User: My target is a BrnT family toxin from Caulobacterales: MKVGFDPGKDASNRAKHGLSLADADLGDWKAAFIALDDRRDYGEFRWYAYLPIDGRVHVAIYTERGDVTWMISLRRANAREVRKYDELRRR

My starting antibody Fv is: VH: EVQLVESGGGLVQPGGSLRLSCAASGFTFGSSEMHWVRQAPGKGLEWVAYINVFFGITYYADSVKGRFTISADTSKNTAYLQMNSLRAEDTAVYYCARDIEYKPGKDFGMDYWGQGTLVTVSS VL: DIQMTQSPSSLSASVGDRVTITCRASQSTEIVVAWYQQKPGKAPKLLIYSTKKLASGVPSRFSGSRSGTDFTLTISSLQPEDFATYYCQQSSGSFTYTFGQGTKVEIK

What is the site like?

Model: On the target, it spans strands bearing F33, I34, L36, F45, W47, Y48 and Y50, a charged loop from D37 to D41, and helix residues including K84 and L88. All structures and outcomes here are computed rather than measured, so experiments might disagree. HC and LC mark the binder's heavy and light chains, each numbered sequentially.

User: Do HC F54Y and LC Y97D together leave the target bound more firmly in the predictions?

Model: No, predicted binding is less firm, so the start remains the running best. The mutations add a hydroxyl in CDR-H2 and replace a CDR-L3 ring with an acid. Neither design is placed reliably, so contacts cannot explain the loss.

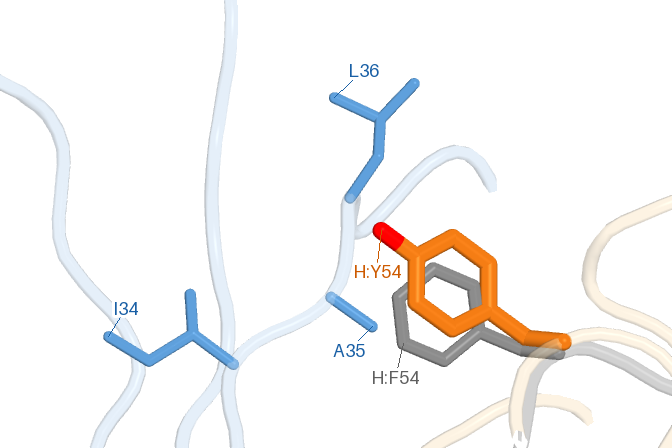
HC F54Y near target I34, A35 and L36, with the old binder laid onto the new pose, the old side chain gray, the new orange and target residues blue. In every panel, a dashed line is a polar contact in that particular model; the text goes by what most predictions agree on, which may be fewer bonds.

User: My colleague expects LC G93P to bind more poorly than the running best. Does it?

Model: No, it is predicted to bind more strongly, and it is kept. The binder now has a well-defined pose, with this CDR-L3 proline against target G43, E44 and F45. Replacing flexible glycine may steady the loop while adding nonpolar surface.

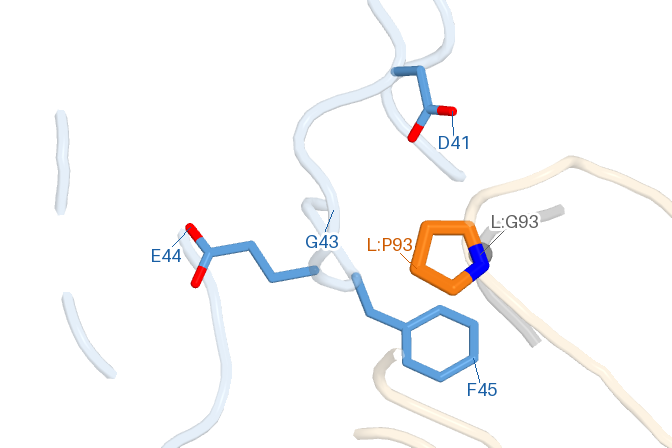
LC G93P beside target D41, G43, E44 and F45.

User: Gain, loss or no change from HC F55W with HC I57Y?

Model: A large predicted loss, so both are dropped. In CDR-H2, HC F55 lies against target F33, I34, A35, Y48 and Y50, and HC I57 against target Y48. The mutant has no dependable pose. Bigger rings may crowd this patch, but neither mutation can be blamed alone.

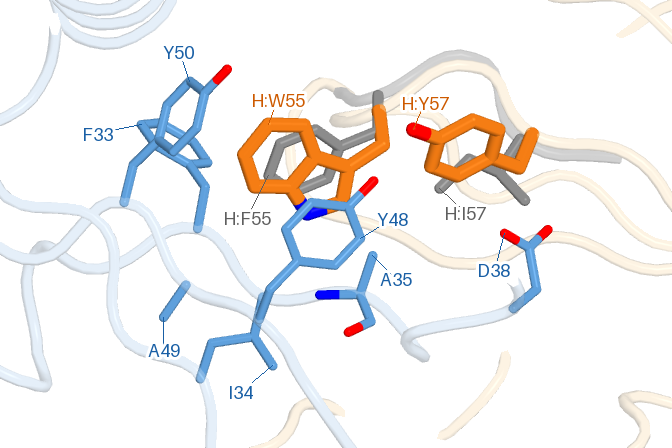
HC F55W and I57Y laid onto the earlier pose, near target F33, Y48 and Y50.

User: Does the HC G105V mutant lose predicted affinity?

Model: No, predicted affinity is about preserved, and glycine stays. This CDR-H3 position trades a backbone hydrogen bond to target E64 for packing on that residue, while the HC P104 backbone gains a bond to target Y62. These changes may offset one another.

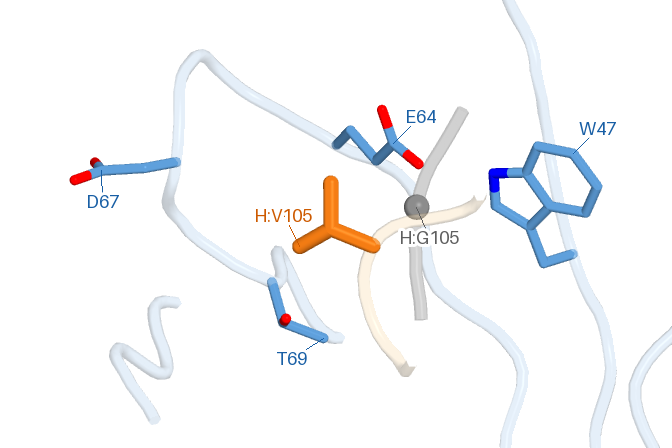
HC G105V with target W47, E64 and T69.

User: I'm curious whether HC K106R gives a firmer modelled hold than the running best.

Model: No, the modelled hold is about as firm, so lysine remains. In CDR-H3 it touches target F45 and W47. Arginine keeps the positive charge but meets only target W47, and HC I57 leaves target Y48, apparently at little cost.

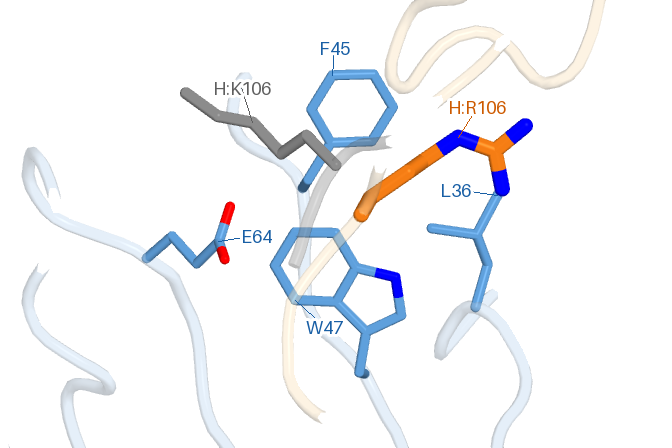
HC K106R near target F45, W47 and E64.

User: Is HC I57N predicted to bind more poorly, as my colleague thinks?

Model: No, predicted binding is stronger, making this the running best. Isoleucine rests on target Y48, whereas asparagine hydrogen-bonds to target D38. A small amide that can donate to a carboxylate seems better suited to this edge of the charged loop.

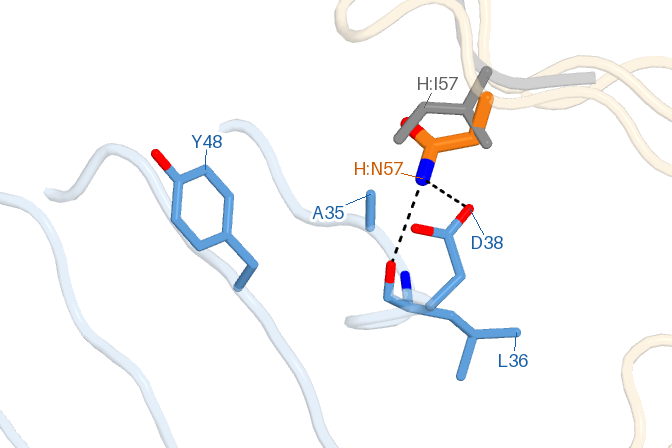
HC I57N with target L36, D38 and Y48.

User: Gain, loss or no change from HC P104G?

Model: Essentially no computed change, so proline stays. It contacts target M1 and W29 from CDR-H3, while glycine only grazes target E64. Elsewhere, HC Y59 gains a hydrogen bond to the target D38 backbone and LC F95 reaches target R40, which may compensate.

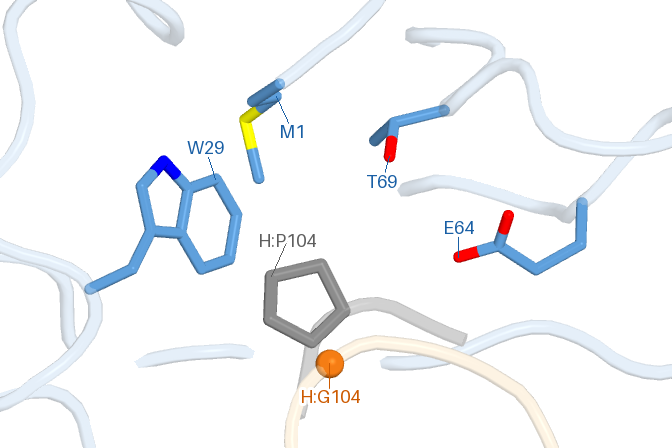
HC P104G near target M1, W29 and E64.

User: Does HC K106V cost any modelled affinity?

Model: No, modelled affinity is roughly preserved, and the running best stands. Lysine meets target F45 and W47, while valine meets target I34 and W47. Together with the arginine mutant, this suggests that the positive charge is dispensable here.

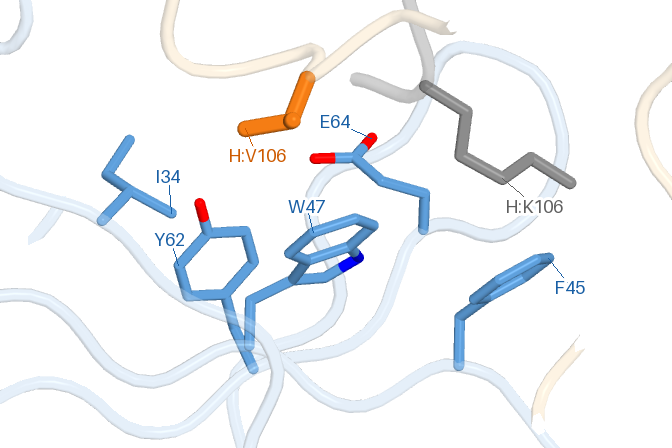
HC K106V beside target I34, F45 and W47.

User: Would LC P93V be expected to hold the target more firmly?

Model: No, about as firmly in the prediction, so proline is retained. Valine keeps the contacts with target E44 and F45 but loses target G43. A compact nonpolar side chain may be enough, even without proline's ring.

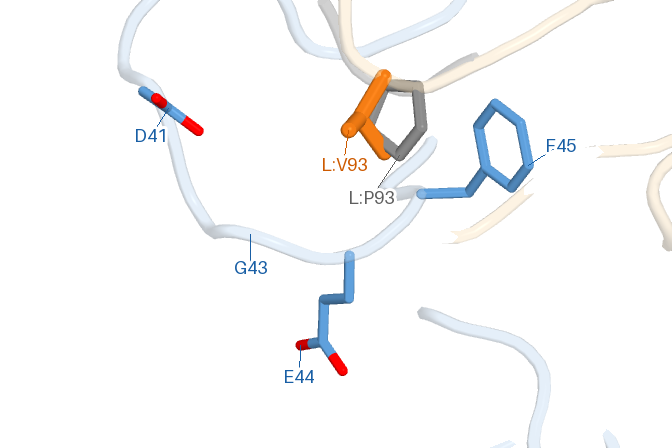
LC P93V with target G43, E44 and F45.

User: My colleague expects poorer binding from HC F54L. What is your opinion?

Model: The prediction agrees: binding is far poorer, and the mutation is discarded. Phenylalanine nestles among target F33, Y50, K84, Y85 and L88, with a backbone hydrogen bond to target K84. Leucine contacts only target A35. Hydrophobicity alone seems insufficient, perhaps because a broad, flat ring is needed to bridge strands and helix.

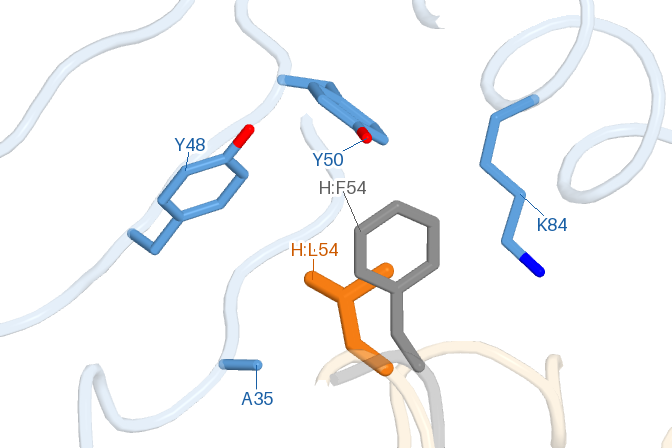
HC F54L near target A35, Y50 and K84, with the old binder laid onto the new pose.

User: Gain, loss or no change from HC D107L?

Model: A predicted gain, which is carried forward. The CDR-H3 aspartate has no lasting target contact, whereas leucine sits against target W47, displacing HC K106 from that contact. A nonpolar side chain plausibly suits the indole better. HC Y59 also bonds to the target D38 backbone and LC F95 meets target R40, so the benefit may be partly indirect.

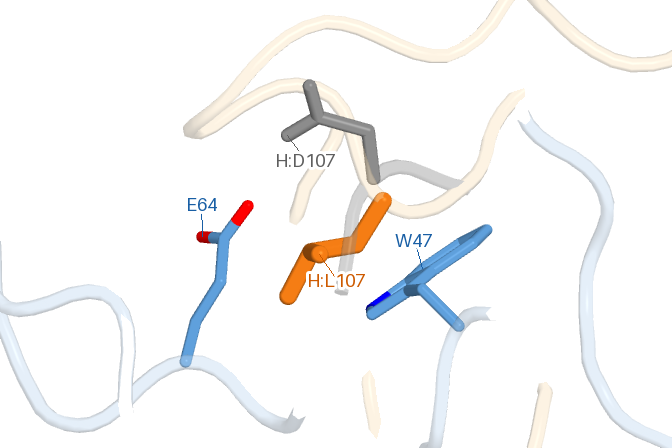
HC D107L near target W47 and E64, with the old binder laid onto the new pose.

User: Does the mutant with HC F54Y and LC P93L lose predicted affinity?

Model: Yes, predicted affinity falls sharply, and neither is kept. Beforehand, HC F54 contacts target A35, Y48, Y50, K84 and L88, and LC P93 contacts target G43, E44 and F45. Afterward, the binder cannot be placed with confidence. The hydroxyl may be hard to bury, or leucine too bulky, but neither mutation appears alone.

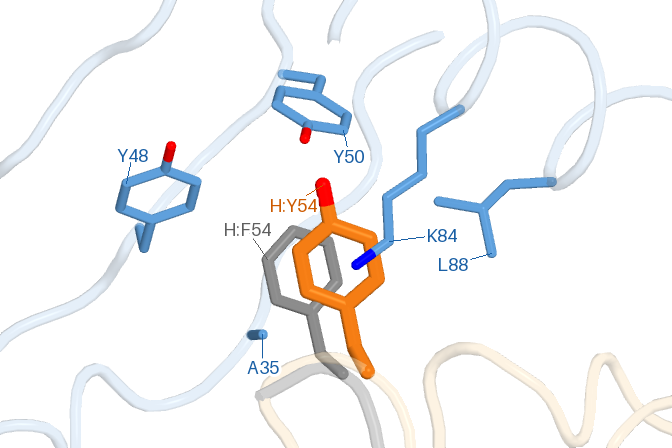
HC F54Y laid onto the earlier pose, near target Y48, Y50 and K84.

User: I wonder whether LC F95P tightens the predicted hold.

Model: No, the predicted hold is less firm, so phenylalanine stays. Its CDR-L3 ring covers target L36, D38 and R40, while proline only brushes target D38. HC N52, N57 and Y59 also stop packing against that aspartate. New contacts from HC Y50 to target D38 and HC F55 to target D37 apparently cannot make up for this.

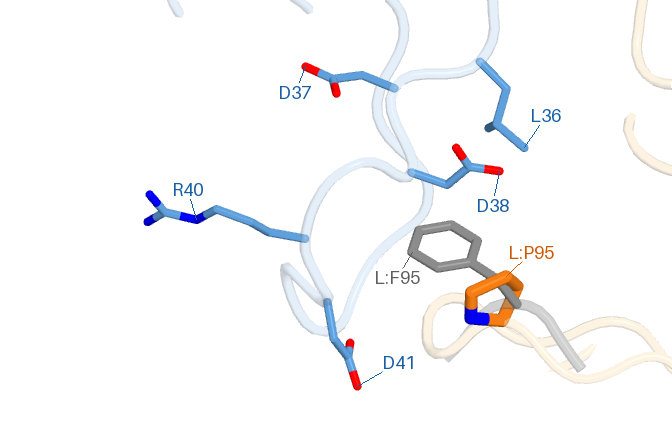
LC F95P with target L36, D38 and R40.

User: Is my colleague justified in expecting poorer binding from HC S31I with HC P104R?

Model: No, computed binding is stronger, and both join the running best. In CDR-H1, serine skims target F33, I34, A35 and L88, while isoleucine settles onto the hydrophobic F33 and L88. Proline by now only grazes target E64, whereas arginine reaches target M1.

Hydrogen bonds shift too: HC N57 adds one to the target D38 backbone, HC Y59 switches from that backbone to the side chain, and LC S94 gains one to target D41. HC F54 loses target L88, and HC L107 loses target W47. The credit cannot be divided between the mutations.

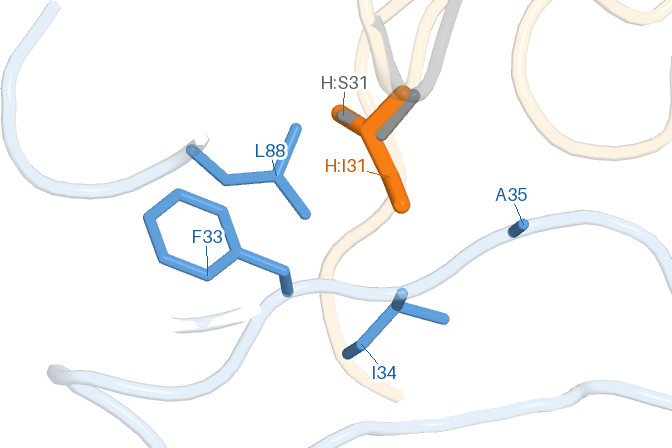
HC S31I near target F33, I34, A35 and L88.

User: Gain, loss or no change from HC F55V?

Model: A large predicted loss, so phenylalanine remains. Its ring lies against target R39 and Y48, while valine makes only glancing contact with target L36, D38 and R39, probably for lack of reach. HC T28 also leaves target F33 and L88, although HC F54 regains target L88 and its backbone bond to target K84.

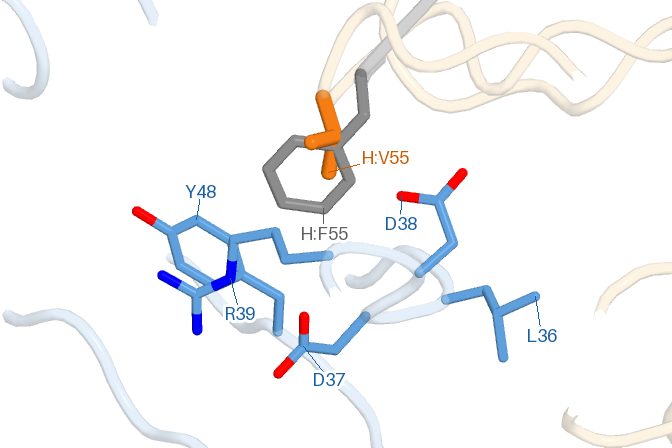
HC F55V with target D38, R39 and Y48.

User: Which design is best overall?

Model: The one carrying LC G93P and HC S31I, I57N, P104R and D107L. It has a confidently modelled interface and is predicted to bind far better than the start: VH: EVQLVESGGGLVQPGGSLRLSCAASGFTFGISEMHWVRQAPGKGLEWVAYINVFFGNTYYADSVKGRFTISADTSKNTAYLQMNSLRAEDTAVYYCARDIEYKRGKLFGMDYWGQGTLVTVSS VL: DIQMTQSPSSLSASVGDRVTITCRASQSTEIVVAWYQQKPGKAPKLLIYSTKKLASGVPSRFSGSRSGTDFTLTISSLQPEDFATYYCQQSSPSFTYTFGQGTKVEIK

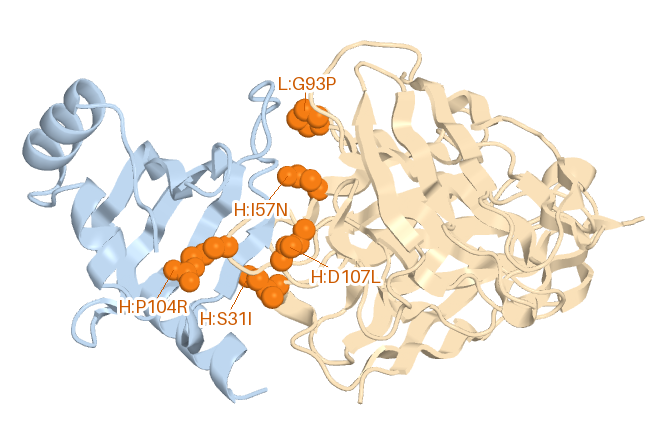
The final complex, with the target pale blue, the binder pale orange and side chains differing from the start as orange spheres.

User: What does this target want from a binder?

Model: The predictions favor phenylalanines at HC 54, against target A35, Y48, Y50 and K84; at HC 55, against target R39 and Y48; and at LC 95, along the charged loop. They also favor hydrogen-bond donors around target D38, supplied by HC N52, N57 and Y59, and compact proline or valine at LC 93, beside target F45.

Leucine is preferred to aspartate at HC 107, and HC I31 and R104 are favored as a pair. HC Y102 and F108 cover target W47, though no mutant probes them. HC 105 and 106 tolerate the substitutions tried without benefit.

The predictions argue against replacing those three phenylalanines with smaller, nonaromatic residues. Enlarging the CDR-H2 rings also looks unfavorable, although that evidence comes only from paired mutations.